# Side-chain preferences of a nanobody against Binding partner of ACD11 1

The target is Binding partner of ACD11 1, a protein of flowering plants (Mesangiospermae), and the sequence used may represent a single domain. Its site is a patch of helices and adjoining loops that presents aromatic and aliphatic side chains beside accessible backbone.

Target sequence: MSVTTVKVSNVSLSAPEQHVEGYFSFSGEIEYVEMRSGDESSKIAYVTFKDSQGADNALLLSDAKIDGQSVVIAAATDYQLPPAASDPQESAGGSRSALQKVFSKRLQRKQEILA

Starting nanobody (VHH): QVQLVESGGGLVQAGGSLTLSCVASGRTDSLNIMGWFRQAPGKEREFVAAILLSAPITNYADSVKGRFTISRDDAKNTVYLQMNSLKPEETAVYYCAAKESDYWRPSEDSFDYWGQGTQVTVSS

This is the structural model for those sequences.
């Protein structure tokens, strides 16, 4: 069972996505980062690596801190990567709206290939 | 205060091997990452390899994967770069670098401490 995504809990509300990405870039090449609400004082990040080696490396990190706040890293066995994010396309993105457009284009390209 | 001292540079023929060493001294218990950069004449300093000091994790530039191996000896506060199958294009000054921050980018402005560099010359 090869896991490519890790769930990062207790992320500071003030930590931008870029700091999460920067922290985990050492572990491996990152395919996608999704930020979600956590509890009232924290948020959650799902970090998807290009391969399972990145996720395996991330799970070896001990005492992880992002912006000085301790985080918990676990395998994301219940995470489902949006179909567009798993199949790189020629589309561009920079905002959450742009990310949704990228996901749609990746799905469309996959369907074209299957024809 | 952290001091980094590189050694092991020199002249080697293409296809040959060389091992670089970097000894860290001073307040080394605050370091999280050590690594190597290189700078060829007229070019920007570029990332080569890095090793995390708290876990068995390494990171390599694509151009050296499979040929270079970074390792460490914690008892000696030393990091090594084993360079195999060297190419003339890899002639450069190689710099040891270290950082305390838990934030990572493979760029020189991400690192806090630097050695003075050691010359590696790969002859054809």
């Amino acid at each position: 069972m090869s896991v490519t995504t890790v769930k990062v809990s207790n992320v500071s509300l003030s930590a931008p996505e870029q700091h999460v990405e920067g922290y985990f870039s050492f572990s491996g090449e990152i395919e996608y980062v999704e930020m979600r609400s956590g509890d009232e004082s924290s948020k959650i990040a799902y970090v998807t690596f290009k391969d399972s080696q990145g996720a395996d490396n991330a799970l070896l990190l001990s005492d992880a801190k992002i912006d000085g706040q301790s985080v918990v890293i676990a395998a994301a066995t219940d995470y489902q990567l949006p179909p567009a994010a798993s199949d790189p396309q020629e589309s561009a993105g920079g905002s959450r709206s742009a990310l949704q457009k990228v996901f749609s284009k990746r799905l469309q390209r996959k369907q074209e290939i299957l024809a | 205060q952290v001091q980094l001292v590189e050694s092991g540079g020199g002249l080697v023929q293409a296809g040959g091997s060389l091992t670089l060493s970097c000894v860290a001294s001073g307040r080394t218990d605050s370091l999280n990452i050590m690594g190597w950069f290189r700078q060829a004449p007229g070019k920007e300093r570029e990332f080569v390899a890095a090793i995390l000091l708290s876990a068995p994790i390494t990171n390599y530039a694509d151009s050296v994967k499979g040929r270079f191996t970074i390792s460490r000896d914690d008892a000696k506060n030393t990091v090594y770069l084993q360079m195999n199958s060297l190419k003339p294009e890899e002639t450069a000054v190689y710099y040891c670098a270290a950082k305390e921050s838990d934030y990572w980018r493979p760029s020189e402005d991400s690192f806090d401490y630097w050695g003075q560099g050691t010359q590696v010359t790969v002859s054809s």

Numbering is sequential along each chain and follows no antibody scheme. All structures and binding outcomes are computational estimates, and none has been measured.

In the starting model, target F26 is surrounded by binder I33 from CDR1, A50, L52, I57 and N59 from CDR2, and W104 from CDR3. Binder D102 and Y103 lie against target Y23 and G22, respectively. Each mutant is built on and compared with the current lead, initially the starting nanobody.

## CDR2 and the base of CDR3

The P56I/I57M mutant shows poorer predicted binding and is set aside. In the current lead, binder P56 rests on target L60, while binder I57 spans target F26, N57, L60 and L61. The mutant cannot be placed reliably. Losing the rigid proline or the branched isoleucine may loosen this stretch of CDR2, but their effects cannot be separated.

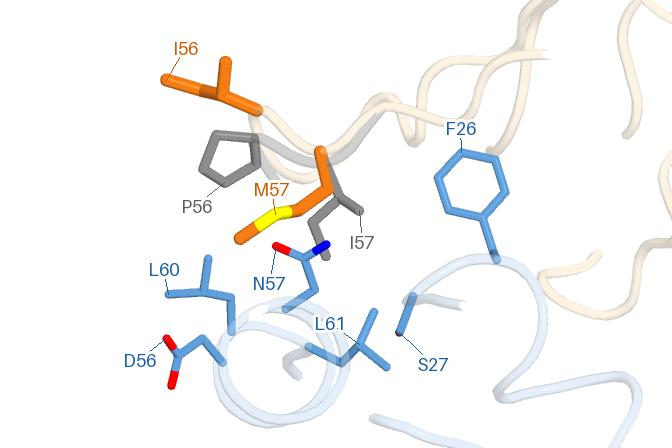
P56I and I57M overlaid on the earlier pose, with old side chains in gray, new ones in orange and target residues, including F26, N57, L60 and L61, in blue. In every panel, a dashed line is a polar contact in that particular model; a bond that most other predictions lack is treated as absent in the text.

Carrying K99M, the modelled complex appears more stable, and this mutant becomes the current lead. Position 99 lies at the base of CDR3, and neither lysine nor methionine makes a persistent target contact there. The pose shifts, so replacing a charge with a nonpolar chain may act indirectly on the loop. Direct contacts do not explain the gain.

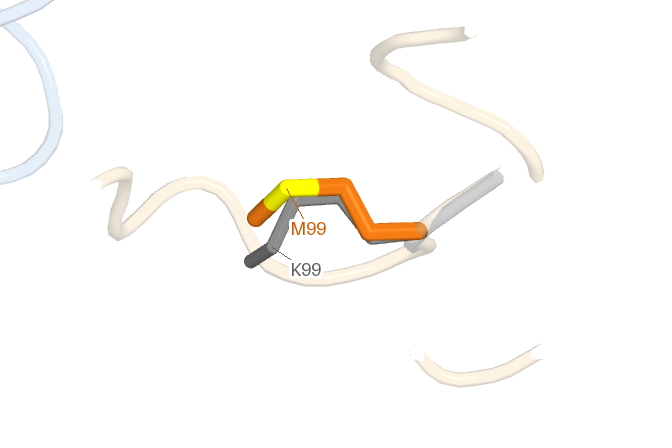
K99M, with the old binder overlaid on the new pose and no target residue near enough to draw.

## Binder side chains around target F26 and Y23

For the L52A/D102F mutant, the interface is predicted to bind about as well as before, and the lead is unchanged. Binder A52 still meets target F26, while F102 extends the aspartate's contact with target Y23 to F26 and L61. Elsewhere, binder P56 gains contact with target L60, and binder W104 loses target S25. The larger ring may compensate for the smaller side chain at 52.

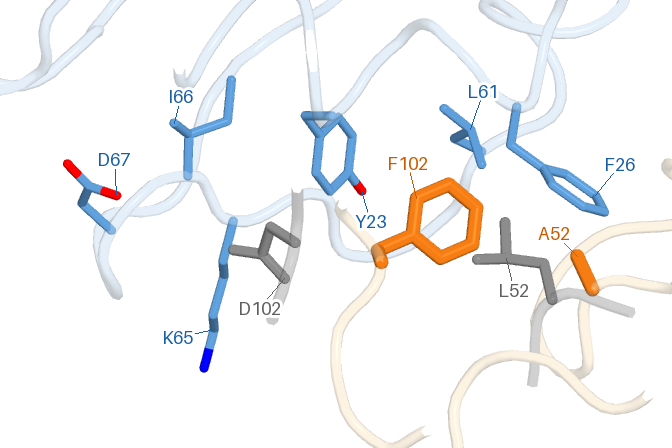
L52A and D102F beside target Y23, F26 and L61.

With A50Y, predicted affinity falls sharply, so alanine stays. This CDR2 residue sets its methyl group against target F26, and the tyrosine mutant yields no dependable binding geometry. A likely reason is that the phenol ring takes up space needed by the target's own ring.

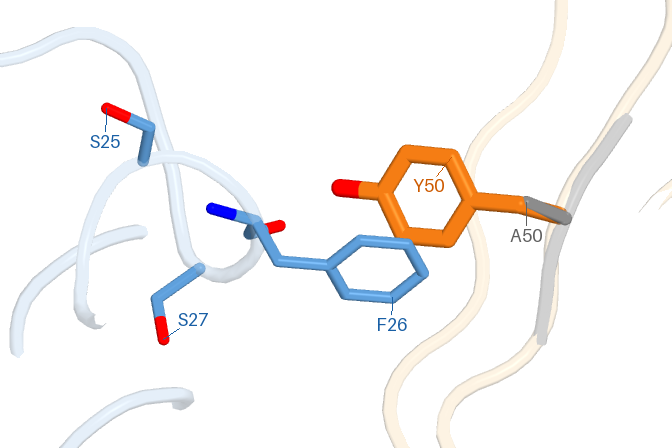
A50Y overlaid on the earlier pose, near target S25, F26 and S27.

On this prediction, T58P/M99A/D102F would make binding weaker, and it is not kept. Beforehand, binder T58 in CDR2 only grazes target F26, M99 has no regular partner, and D102 lies on target Y23. The mutant's placement is uncertain. D102F is tolerated alongside L52A, which casts suspicion on the backbone constraint of proline or the loss of methionine, although neither is tested alone.

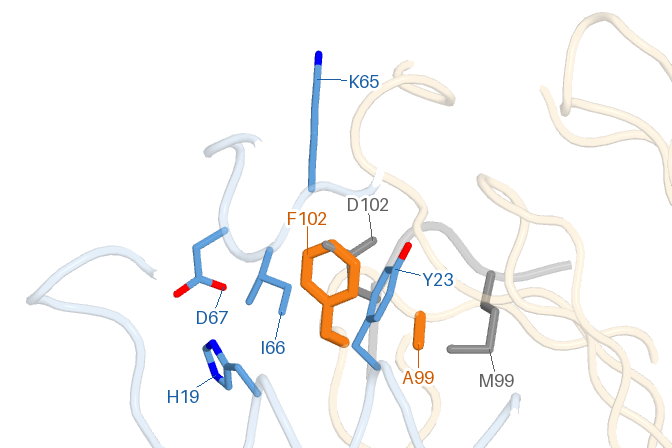
M99A and D102F with target H19, Y23, K65, I66 and D67.

The L52F mutant shows far poorer computed binding and is dropped. Binder L52 sits against target F26, whereas phenylalanine leaves the complex without a well-defined arrangement. Both side chains are hydrophobic, so the difficulty is probably shape: a flat, rigid ring may not fit the space that leucine occupies in this pose.

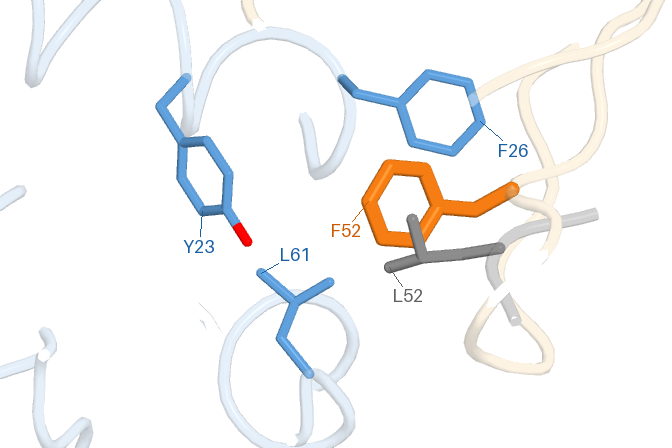
L52F near target Y23, F26 and L61.

Carrying D102Q, the modelled complex appears about as stable as the current lead, which is retained. Glutamine rests on target Y23 just as aspartate does. In this setting, the contact seems not to require a negative charge.

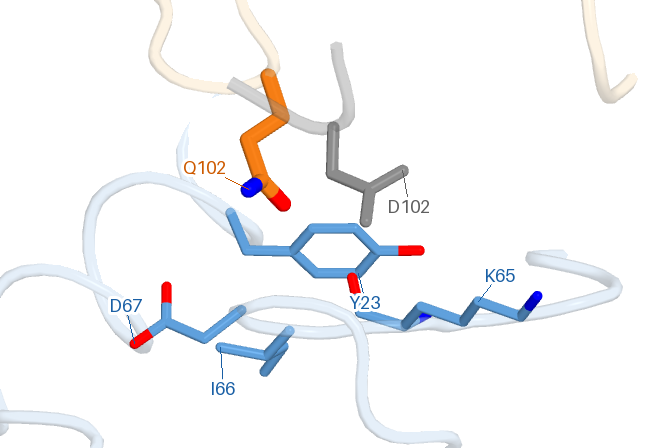
D102Q near target Y23, K65, I66 and D67.

For L52W/S54G, the interface is expected to bind much the same, and neither mutation is adopted. Binder W52 reaches target Y23 and L61 as well as F26, while position 54 only brushes target S62 before and after. The pose shifts. That movement, perhaps helped by glycine's flexibility, may explain why tryptophan is accommodated when phenylalanine alone is not. The wider contact brings no net benefit.

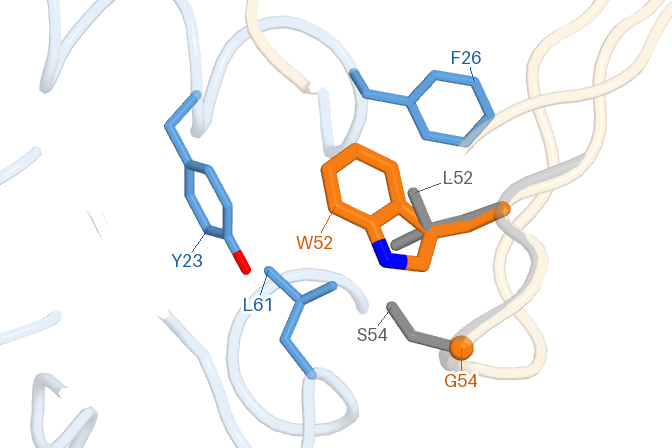
L52W and S54G, with the old binder overlaid on the new pose, beside target Y23, F26 and L61.

## CDR3 along the target helix, and neighboring CDR2

With I57L/D102N/Y103F, affinity is expected to decrease greatly, and the lead stands. In that lead, binder I57 touches target F26, N57 and L61, binder D102 touches target Y23, and binder Y103 touches target Q18 and G22. No trustworthy pose emerges for the mutant. Each mutation is conservative, but leucine branches differently from isoleucine and may fit the hydrophobic patch less well. The cause is not isolated.

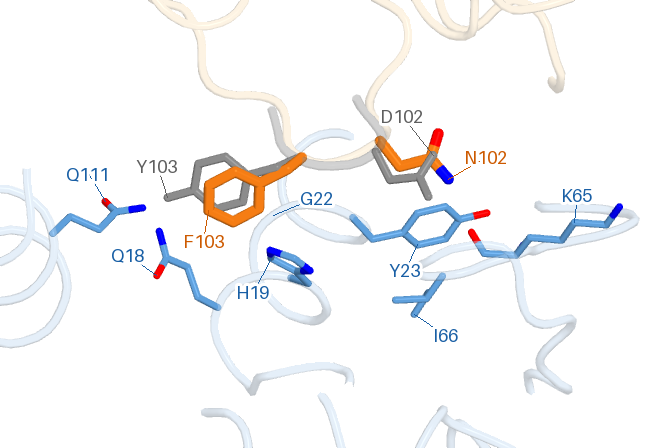
D102N and Y103F overlaid on the earlier pose, near target Q18, H19, G22 and Y23.

On this prediction, D102E/Y103F/R105K would make binding stronger, and all three CDR3 mutations enter the current lead. Binder E102 keeps the contact with target Y23 and adds a hydrogen bond to the backbone of target D67, despite approaching that residue's negative charge. Binder F103, lacking the tyrosine hydroxyl, now lies over target H19, G22 and Y23 instead of Q18 and G22. Position 105 has no lasting target contact in either form. Glutamate's reach and the reseated ring are both plausible contributors.

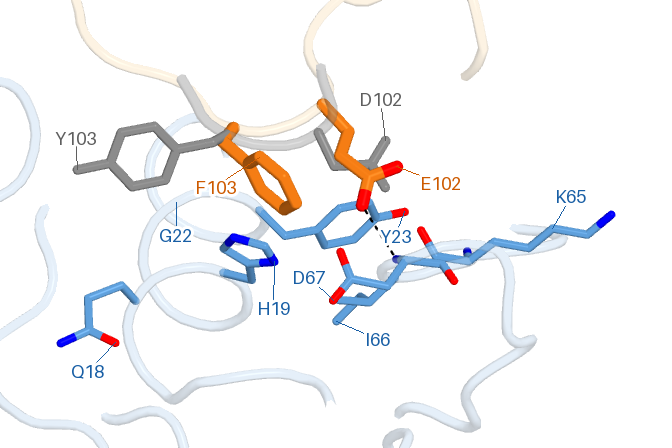
D102E and Y103F with target Q18, H19, G22, Y23 and D67.

The L52I/P56N mutant shows much poorer predicted binding and is discarded. Binder L52 contacts target F26 in the lead, while P56 only skims target L60, and the mutant's contacts cannot be assigned with confidence. Isoleucine branches next to the backbone and may crowd the target ring, while asparagine removes proline's restraint on CDR2. Either could be responsible.

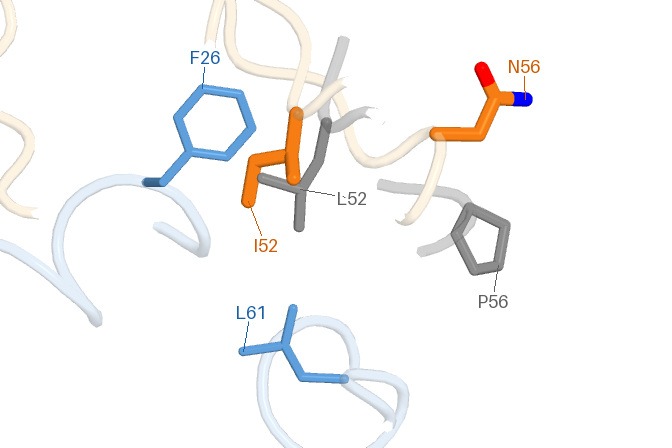
L52I and P56N near target F26 and L61.

Carrying F103P, the modelled complex appears far less stable, so phenylalanine remains. Its ring covers target H19, G22 and Y23, where glycine's lack of a side chain lets a flat group approach the helix. The proline mutant has no convincing pose. It probably loses this cover and may also distort the adjacent backbone hydrogen bond between binder W104 and target G22.

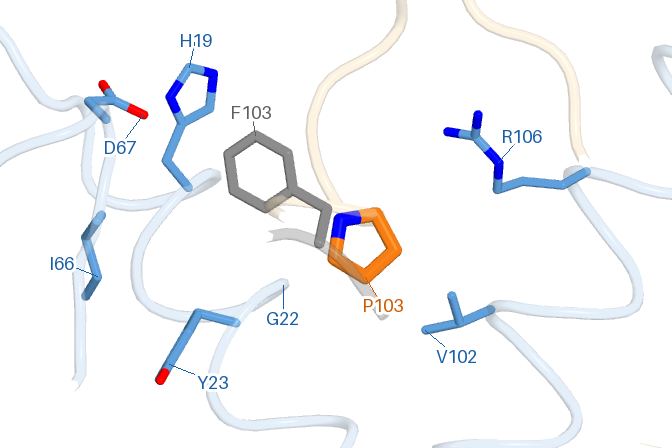
F103P beside target H19, G22 and Y23.

## Contacts toward target L61 and D67

For L52M/S110G, the interface is predicted to bind far better, and this mutant becomes the current lead. Binder M52 preserves leucine's contact with target F26 and also reaches target L61. A flexible, unbranched chain seems well suited to lie between these hydrophobic residues. Position 110 in CDR3 makes no sustained target contact before or after, but glycine could alter the loop, so the gain belongs to the pair.

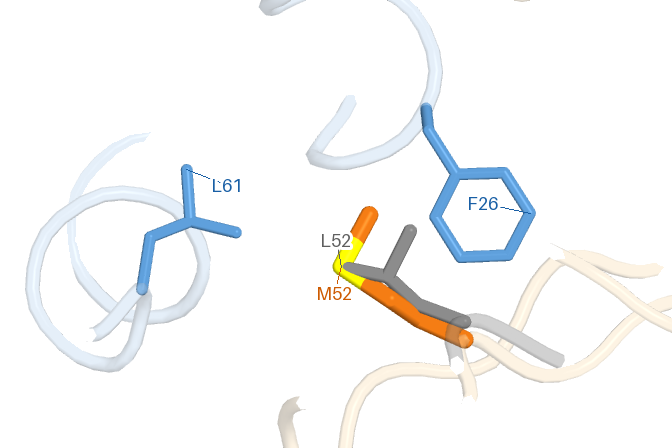
L52M with target F26 and L61.

With A55G/E102D/F103V, computed affinity drops steeply, and the lead is unchanged. Binder A55 in CDR2 rests on target L61, whereas glycine merely grazes target S62. Binder V103 retains target H19 and G22 but loses Y23. Binder D102 keeps the contacts of glutamate, including the hydrogen bond to target D67, and adds target I66, while binder S54 gains a backbone hydrogen bond with target S62. Lost nonpolar packing at 55 and 103 may outweigh these additions.

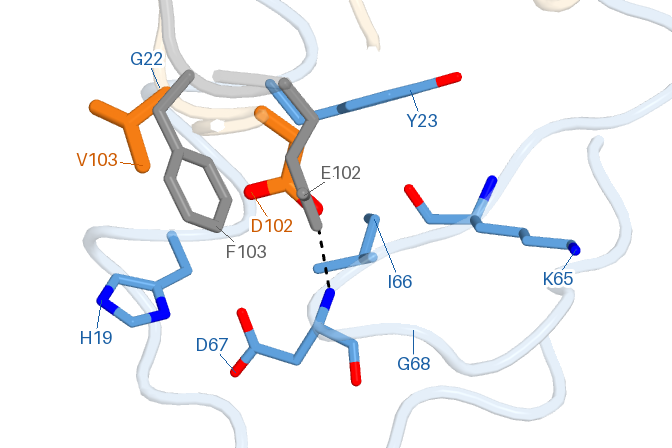
E102D and F103V near target H19, G22, Y23, I66 and D67.

On this prediction, E102H would make binding much weaker, and glutamate is kept. Histidine still lies on target Y23 but lacks the hydrogen bond to the backbone of target D67. The pose shifts, and binder W104 exchanges its backbone hydrogen bond with target G22 for one with target S25. Any relief of charge repulsion near target D67 seems too small to offset this rearrangement.

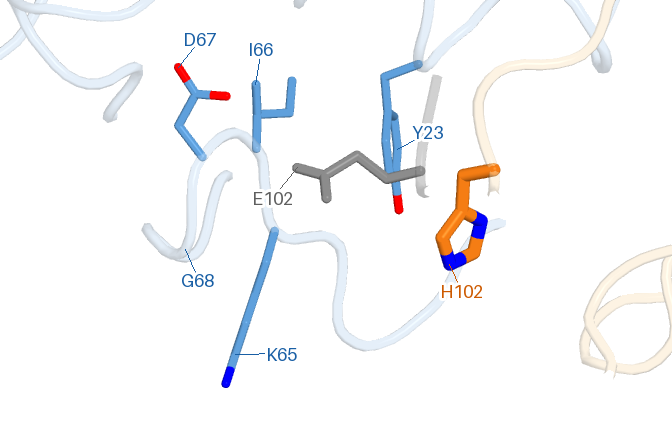
E102H beside target Y23, K65, I66 and D67.

The M52R/T58S mutant shows essentially unchanged predicted binding and is not carried forward. Binder R52 keeps target F26, gives up L61 and forms a hydrogen bond to the backbone of target Y23. Position 58 stays in marginal contact with target F26, and binder F103 gains target I66. Arginine's flexible aliphatic stem may stand in for methionine, with the polar contact compensating for lost packing.

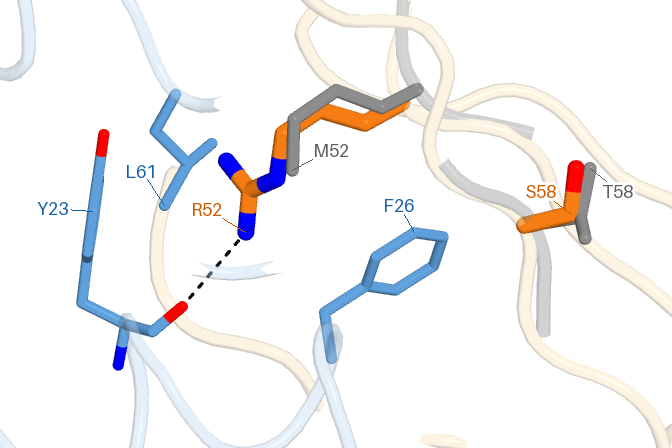
M52R and T58S near target Y23, F26 and L61.

Carrying M52V/T58Y/E102M, the modelled complex appears far less stable, and the mutant is rejected. Its placement is too uncertain to give contacts. Valine may be too short to bridge target F26 and L61 as binder M52 does, and tyrosine adds bulk where T58 only skims target F26. Methionine at 102 lacks the carboxylate suited to bonding with the backbone of target D67. Any of these could contribute.

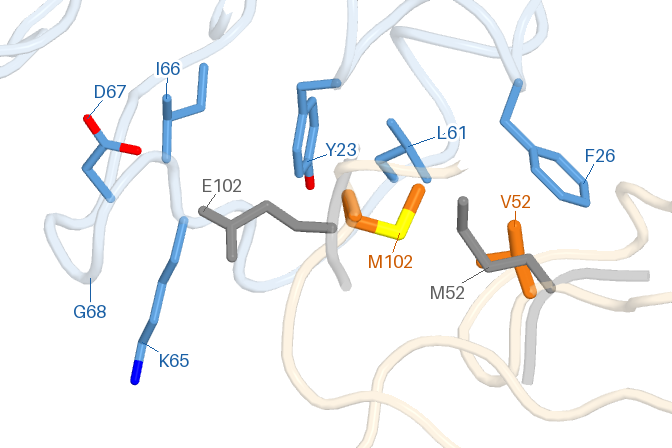
M52V and E102M with target Y23, F26, L61 and D67.

## The assembled interface

The best design overall carries L52M, K99M, D102E, Y103F, R105K and S110G. It is predicted to bind far better than the starting nanobody, although confidence in its modelled interface is moderate.

Final sequence: QVQLVESGGGLVQAGGSLTLSCVASGRTDSLNIMGWFRQAPGKEREFVAAIMLSAPITNYADSVKGRFTISRDDAKNTVYLQMNSLKPEETAVYYCAAMESEFWKPSEDGFDYWGQGTQVTVSS

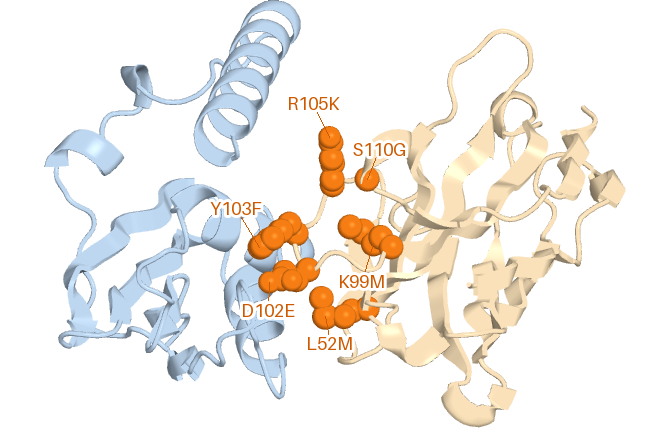
The whole final complex, with the target in pale blue, the binder in pale orange and side chains that differ from the start as orange spheres.

The predictions favor a close-fitting enclosure for target F26, formed by binder I33, A50, M52, I57, N59 and W104, with binder A55, P56 and I57 extending over target L60 and L61. Hydrogen bonds from binder N59 and W104 engage the target backbone. Position 50 appears to need a small side chain, and 52 does best with a long, flexible one such as methionine or arginine.

In CDR3, the models favor methionine over lysine at 99, an aromatic ring at 103 against the target helix, and glutamate at 102 reaching the backbone of target D67, although that bond alone does not ensure a good outcome. They argue against tyrosine at 50, phenylalanine at 52, histidine at 102 and proline at 103. Isoleucine or valine at 52 and replacements of P56 or I57 also look unfavorable, though that evidence comes only from combined mutations.